# Nanobody mutations at the surface of a sulfurtransferase

An isoleucine projecting from a helix anchored the site studied here, on a sulfurtransferase from Chitinophagaceae. Leucines flanked it, and a polar, arginine-bearing patch lay nearby. A nanobody directed at this surface was mutated stepwise, and each variant was compared with the best design so far, the current lead. All structures and binding effects were computed, not measured.

Target sequence: MISLIKQLFGSKTDLEMILKNGAVILDVRTKNEYDAGHIQHSRHVPLDIIRQQLNQLKKLNKPIITVCRSGSRSAIAKSLLQNAGIEAYNGGSWITFKNKYGIK

Starting nanobody: QVQLQESGGGLVQPGGSLRLSCAASGSISGLLYIGWYRQDPGKGRELVALILKDDYPLYAGSVKGRFTISRDNAKNTVYLEMSSLKPEDTAVYYCNANRIGSSGYGEDFWGQGTQVTVSS

Residues are numbered sequentially along each chain, without an antibody numbering scheme. Initially, the nanobody's Tyr33 (CDR1), Leu47 (framework), Leu50 and Leu58 (CDR2) surrounded that isoleucine, target Ile76. Its Asp54 paired with target Arg51, while CDR3 ran past target Thr30, Asn32, Glu33, Arg69 and Ser70.

## 1. Lys53Tyr

Lys53Tyr, in CDR2, was predicted to be very harmful. The lysine had made no lasting contact with the target, yet the variant could not be docked reliably. The contacts did not explain this result, and the starting design remained the current lead.

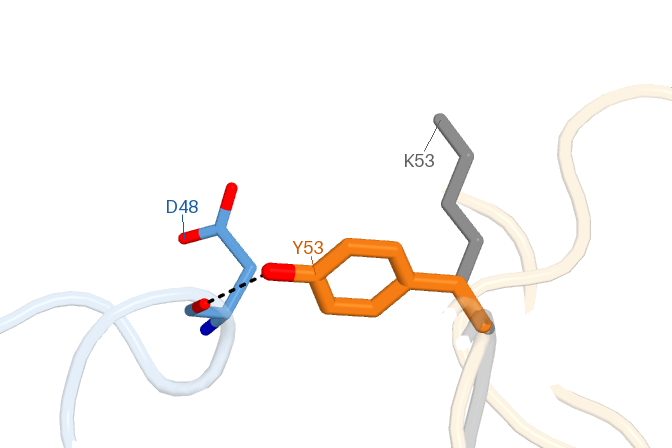
Lys53Tyr near target Asp48, with the old side chain in gray, the new one in orange and target residues in blue. Here and below, any dashes link polar atoms that lie close in one sampled model; a bond that most other predictions lack is treated as absent in the text.

## 2. Tyr105Met

With Tyr105Met in CDR3, the modelled interface deteriorated. Methionine rested against target Asn32 and Glu33, just as tyrosine had. A flat, rigid ring may cover this polar surface better than a flexible chain does.

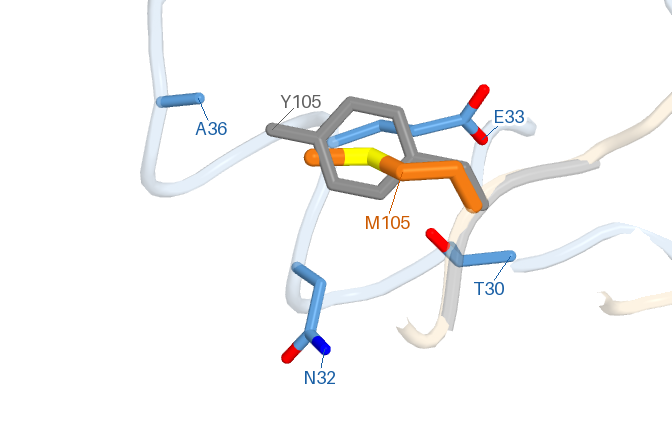
Tyr105Met beside target Thr30, Asn32, Glu33 and Ala36.

## 3. Lys53Tyr and Gly106Asp

Together, Lys53Tyr and Gly106Asp were predicted to be harmless, and the current lead was kept. Tyr53 now lay against target Asp48 and hydrogen-bonded to its backbone. In CDR3, Gly106 had offered only backbone hydrogen bonds to target Glu33 and Arg69, whereas aspartate formed salt bridges with Arg69 and Arg73, despite the like charge of Glu33 nearby. Since Tyr53 alone had fared so poorly, the aspartate probably compensated for it.

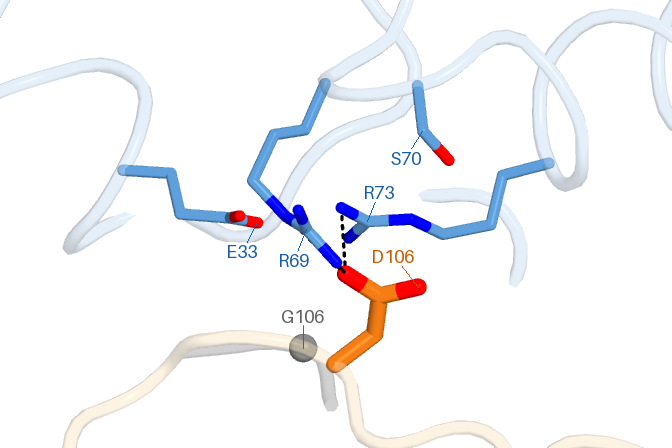
Gly106Asp among target Glu33, Arg69, Ser70 and Arg73.

## 4. Tyr105Trp

Tyr105Trp left the modelled interface about as good as before and was not adopted. The larger ring kept contact with target Glu33 but traded Asn32 for Ala36. Set beside the methionine result, this suggested a preference for aromatic side chains, with some freedom in size.

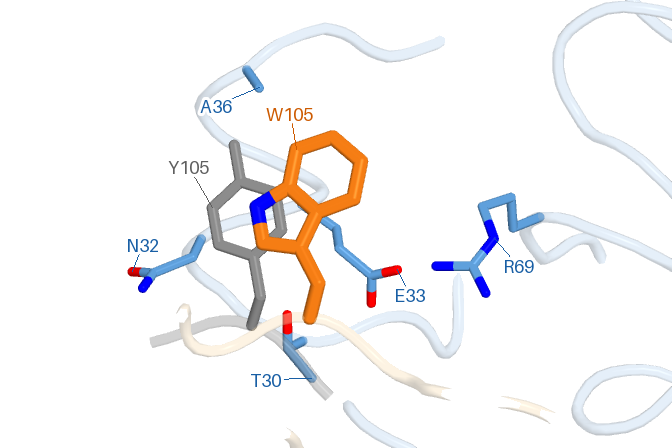
Tyr105Trp with target Asn32, Glu33, Ala36 and their neighbours.

## 5. Tyr33Phe

The CDR1 mutation Tyr33Phe was predicted to diminish binding sharply. Tyrosine had nestled against target Leu47, Arg73 and Ile76, but without its hydroxyl no dependable complex emerged. That group had shown no hydrogen bond to the target in the starting design, so the size of the loss was unexplained.

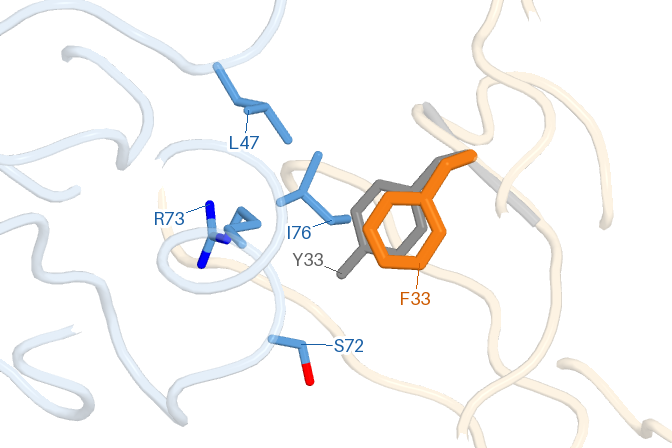
Tyr33Phe, superimposed on the earlier design's pose, with target Leu47, Ser72, Arg73 and Ile76.

## 6. Ser103Gly, Gly104Asp and Gly106Asp

The CDR3 mutations Ser103Gly, Gly104Asp and Gly106Asp were jointly predicted to boost binding, and the variant became the current lead. Position 103 gave up its backbone hydrogen bond to target Asn32. Asp104 hydrogen-bonded to target Thr30 and Asn32, where glycine had reached Thr30 through its backbone. Asp106 again bridged target Arg69 and Arg73, and also bonded to Ser70. Charge pairing was a plausible source of the gain, although this step could not apportion the credit.

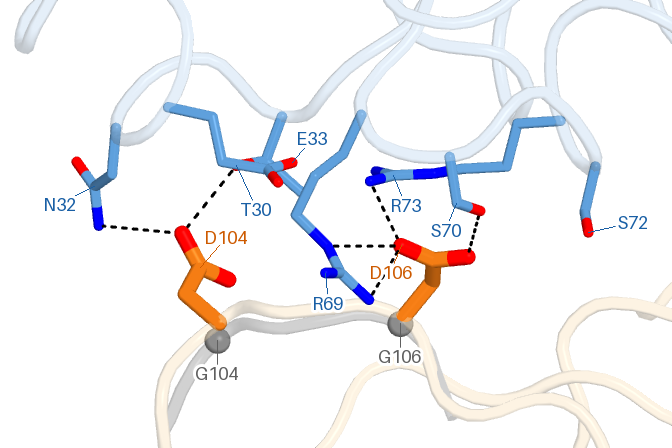
Gly104Asp and Gly106Asp near target Thr30, Asn32, Arg69 and Arg73, with the old binder superimposed on the new pose.

## 7. Leu58Phe, Tyr105Leu and Asp106Tyr

When Leu58Phe, Tyr105Leu and Asp106Tyr were combined, the modelled interface deteriorated severely, leaving no trustworthy binding arrangement. In the current lead, Leu58 had touched target Ser79 and Leu80, Tyr105 had leaned on Arg69, and Asp106 had paired with Arg69 and Arg73. Crowding at the helix, loss of the ring at 105 or loss of the charge could each have contributed.

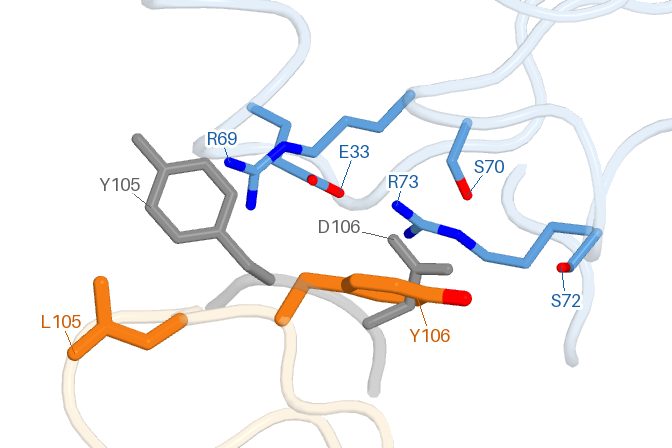
Asp106Tyr and Tyr105Leu near target Glu33, Arg69 and Arg73.

## 8. Tyr59Ser, Tyr105Ile and Asp106Thr

The combination of Tyr59Ser, Tyr105Ile and Asp106Thr was predicted to be harmful. Position 59, in CDR2, only grazed the target with either residue. Isoleucine merely brushed the surface around target Arg69, where Tyr105 had packed. Thr106 hydrogen-bonded to target Glu33, Arg69 and Arg73 but could form no salt bridges. Neutral hydrogen bonds may have been a poor substitute for charge, though the lost ring offered another explanation.

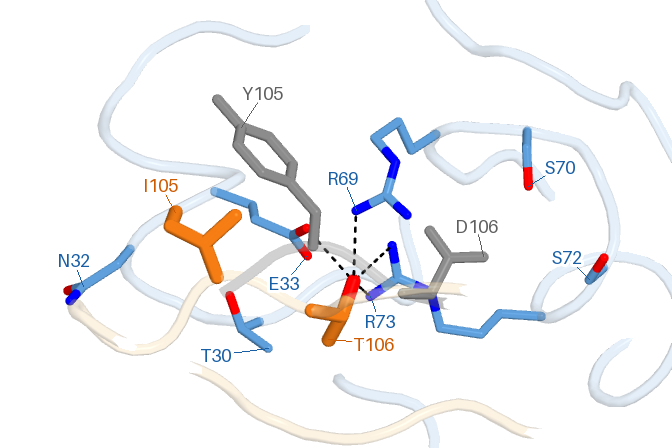
Asp106Thr and Tyr105Ile with target Asn32, Glu33, Arg69 and Arg73.

## 9. Tyr56Met and Asn98Gly

Tyr56Met in CDR2 and Asn98Gly in CDR3 were together predicted to diminish binding greatly. Tyrosine had spanned target Arg51 and Leu80, whereas methionine reached only Arg51. Asn98 had made just a glancing contact with target Ser72, and glycine made no steady one. The nanobody's Ile100 also left target Thr30, so a loosened CDR3 may have compounded the reduced packing.

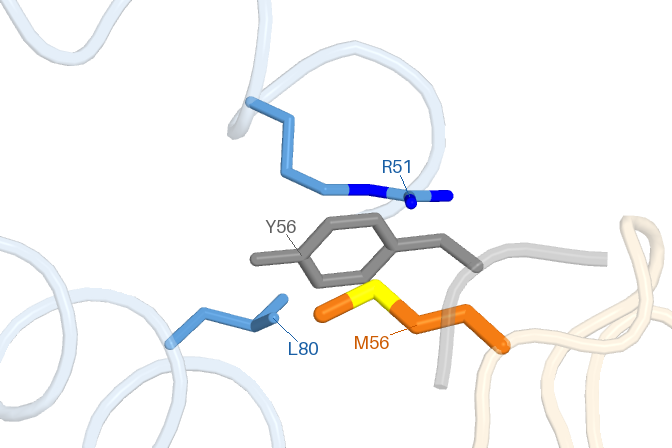
Tyr56Met beside target Arg51 and Leu80.

## 10. Ile100Val

Shortening a CDR3 side chain through Ile100Val was predicted to be harmful. Isoleucine had touched target Thr30 and Arg73, but valine retained only Thr30. The nanobody's Asp106 also lost its salt bridge and backbone bond to target Arg69. The extra methyl group thus appeared to help seat the loop, with effects beyond its immediate neighbours.

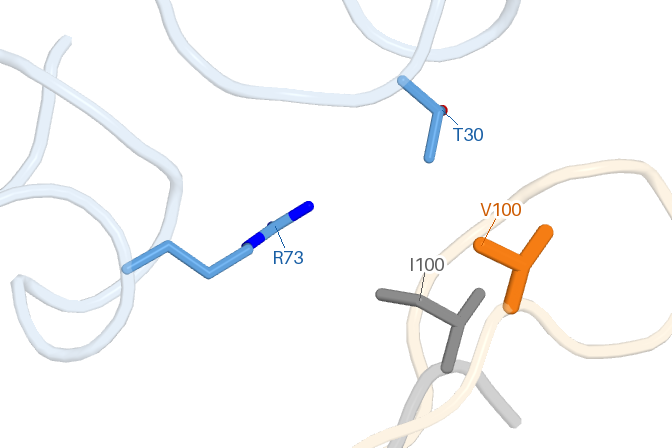
Ile100Val with target Thr30 and Arg73.

## 11. Asp104Gly, Tyr105Phe and Asp106Gly

The modelled interface deteriorated under Asp104Gly, Tyr105Phe and Asp106Gly. Both glycines reverted to backbone hydrogen bonding, and the salt bridges from position 106 to target Arg69 and Arg73 vanished. Phe105 lay on target Asn32 and Glu33 instead of Arg69. With an aromatic ring preserved, the missing acids were the likelier cause.

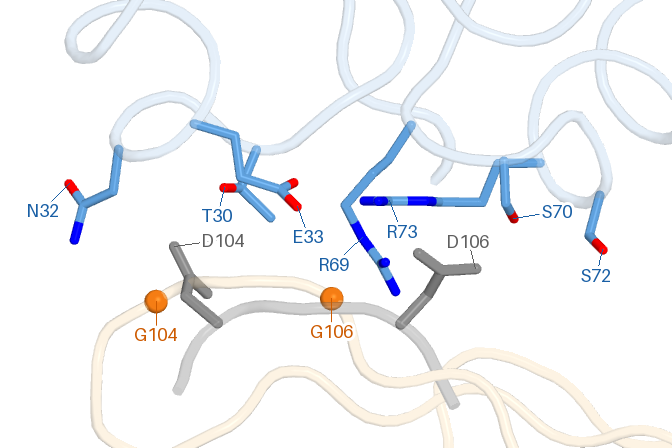
Asp106Gly and Asp104Gly near target Thr30, Asn32, Arg69 and Arg73.

## 12. Tyr33Ser and Leu58Trp

Pairing Tyr33Ser with Leu58Trp was predicted to be strongly harmful, and no convincing complex was obtained. Serine removed the ring that had covered target Leu47 and Ile76, while tryptophan added bulk where leucine had fitted against Ser79 and Leu80. Either a cavity or a clash could have disrupted this hydrophobic region.

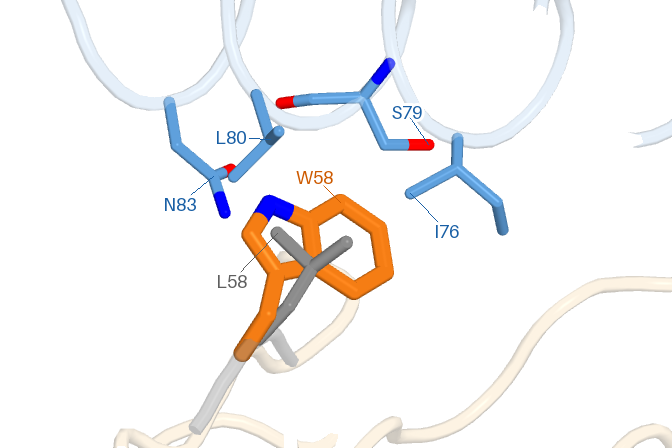
Leu58Trp, overlaid on the earlier design's pose, with target Ile76, Ser79, Leu80 and Asn83.

## 13. Gly103Ser

The reversion Gly103Ser was predicted to be harmless, and the current lead stood. Neither residue engaged the target consistently in this background. Glycine at 103 had therefore probably contributed little to the gain in step 6.

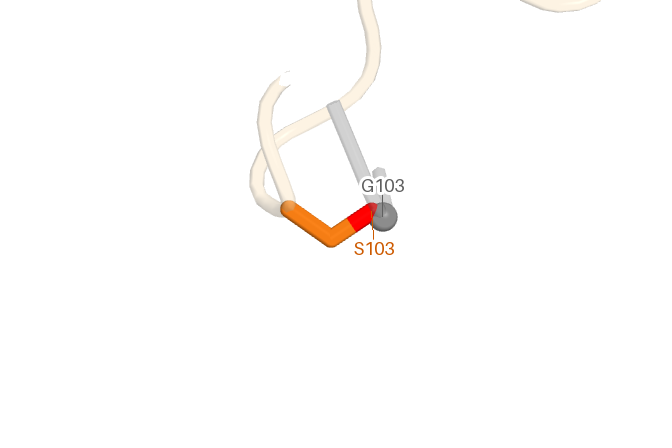
Gly103Ser, with no target residue close enough to be drawn.

## 14. Asp104Gly

On its own, Asp104Gly left predicted binding essentially unchanged and was not retained. The aspartate's hydrogen bonds to target Thr30 and Asn32 gave way to a backbone bond to Thr30. Exposed polar contacts often yield little net benefit, because water can satisfy the same groups. By elimination, Asp106 became the most likely contributor in step 6.

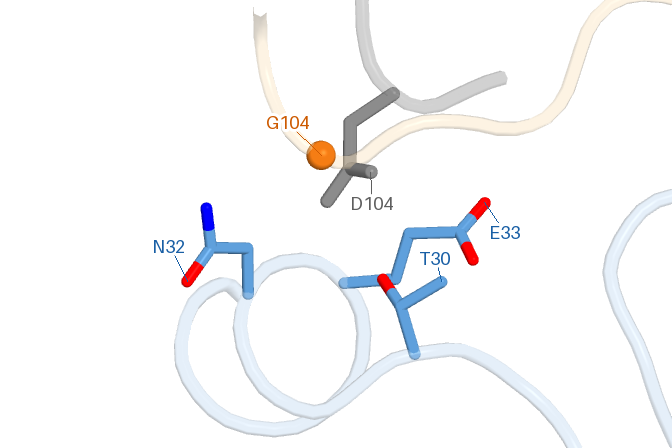
Asp104Gly beside target Thr30, Asn32 and Glu33.

## 15. Tyr56Phe, Pro57Leu and Asp104Ser

Tyr56Phe, Pro57Leu and Asp104Ser were collectively predicted to diminish binding. Phenylalanine preserved the packing on target Arg51 and Leu80, serine still bonded to Thr30 and Asn32, and position 57 stayed clear of the target. Further away, the nanobody's Leu32 lost touch with target Leu47 and Arg73. The local contacts explained little, although removing the proline may have relaxed CDR2.

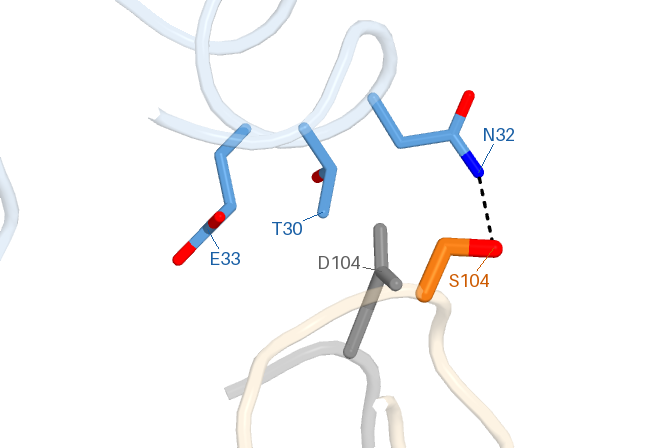
Asp104Ser beside target Thr30, Asn32 and Glu33.

## 16. Tyr33Asn and Tyr105Met

With Tyr33Asn and Tyr105Met, the modelled interface deteriorated markedly. Asn33 still touched target Ile76 but no longer reached target Leu47, and Met105 had no stable partner where tyrosine had met Arg69. The nanobody's Leu32 and Leu52 lost packing too. Both positions had proved sensitive to single mutations, so both may have contributed.

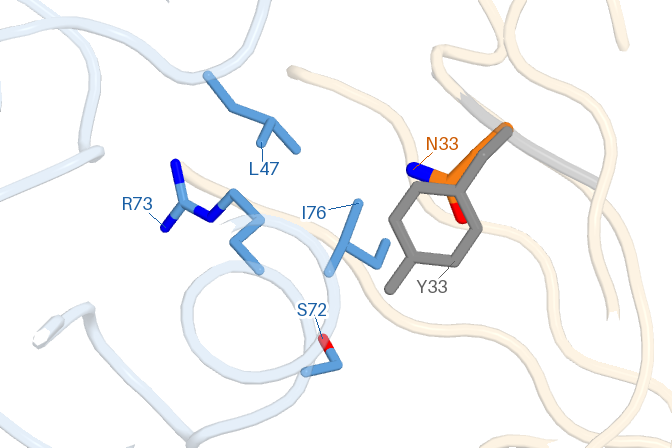
Tyr33Asn with target Leu47, Ser72, Arg73 and Ile76.

## 17. Leu50Val

Leu50Val, in CDR2, was predicted to be helpful and was carried into the current lead. Like leucine, valine pressed against target Ile76. The nanobody's Tyr33 gained a hydrogen bond to target Ser72 and contact with Arg73, and framework Tyr37 bonded to the Ser72 backbone. Some contacts were lost, including that of Tyr56 with target Leu80. The shorter side chain may have let the helix settle more comfortably against the nanobody.

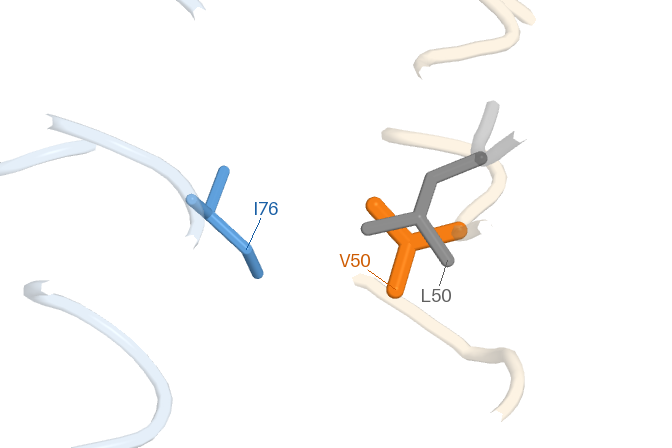
Leu50Val against target Ile76.

## 18. Asp104Gly and Asp106Glu

The modelled interface improved with Asp104Gly and Asp106Glu, and both entered the current lead. Gly104 kept the backbone bond to target Thr30 while giving up contact with Asn32. Glu106, like aspartate, paired with target Arg69 and Arg73 and lay near Glu33. Because Asp104Gly had earlier been neutral, glutamate's longer reach may have allowed better salt-bridge geometry. However, Asp106Glu was never tested alone, and the contacts showed no obvious gain.

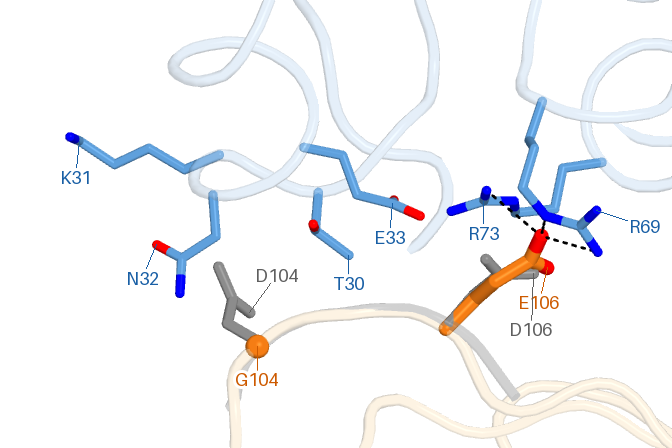
Asp106Glu and Asp104Gly near target Thr30, Glu33, Arg69 and Arg73.

## 19. Leu52His and Tyr105Leu

Leu52His in CDR2, together with Tyr105Leu, was predicted to diminish binding substantially. Leu52 had packed against target Leu80, a contact the more polar histidine did not maintain. Leu105 touched target Glu33 but, unlike tyrosine, missed Asn32. The nanobody's Asp108 also exchanged its salt bridge with target Arg69 for a hydrogen bond to Ser72. Poorer surface coverage at both mutated positions was a plausible cause.

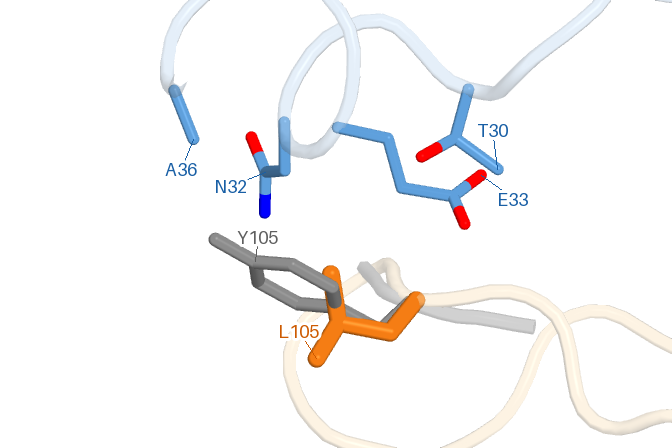
Tyr105Leu beside target Thr30, Asn32, Glu33 and Ala36.

## What the predictions favored

The best design came from step 18 and differed from the start by Leu50Val, Ser103Gly and Gly106Glu. Its interface was modelled with confidence, and its predicted binding was far better than that of the starting nanobody.

Final nanobody: QVQLQESGGGLVQPGGSLRLSCAASGSISGLLYIGWYRQDPGKGRELVAVILKDDYPLYAGSVKGRFTISRDNAKNTVYLEMSSLKPEDTAVYYCNANRIGSGGYEEDFWGQGTQVTVSS

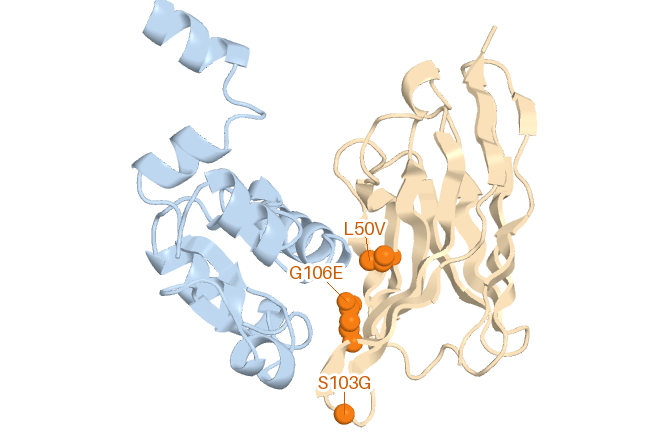
The final complex, with the target in pale blue, the nanobody in pale orange and side chains that differ from the start as orange spheres.

Around target Ile76 and Leu80, the predictions favored closely fitted hydrophobic side chains: tyrosine at nanobody position 33, a compact valine at 50, and leucines at 52 and 58. Framework Tyr37 and Leu47 supported this region, and Asp54 and Tyr56 met target Arg51, although none of these supporting residues was varied alone.

At the polar patch, the models favored an acid at nanobody position 106 to pair with target Arg69 and Arg73, even with Glu33 nearby. Glutamate occupied it in the best design. Isoleucine was preferred to valine at 100, and an aromatic ring suited 105, while glycine sufficed at 103 and 104.

The predictions argued against replacing the nanobody's Tyr33, even with phenylalanine, against a non-aromatic residue at 105, and against Lys53Tyr by itself. Bulky rings at 58, histidine at 52 and removal of the acid at 106 also accompanied poorer predicted binding, though only in combination with other mutations.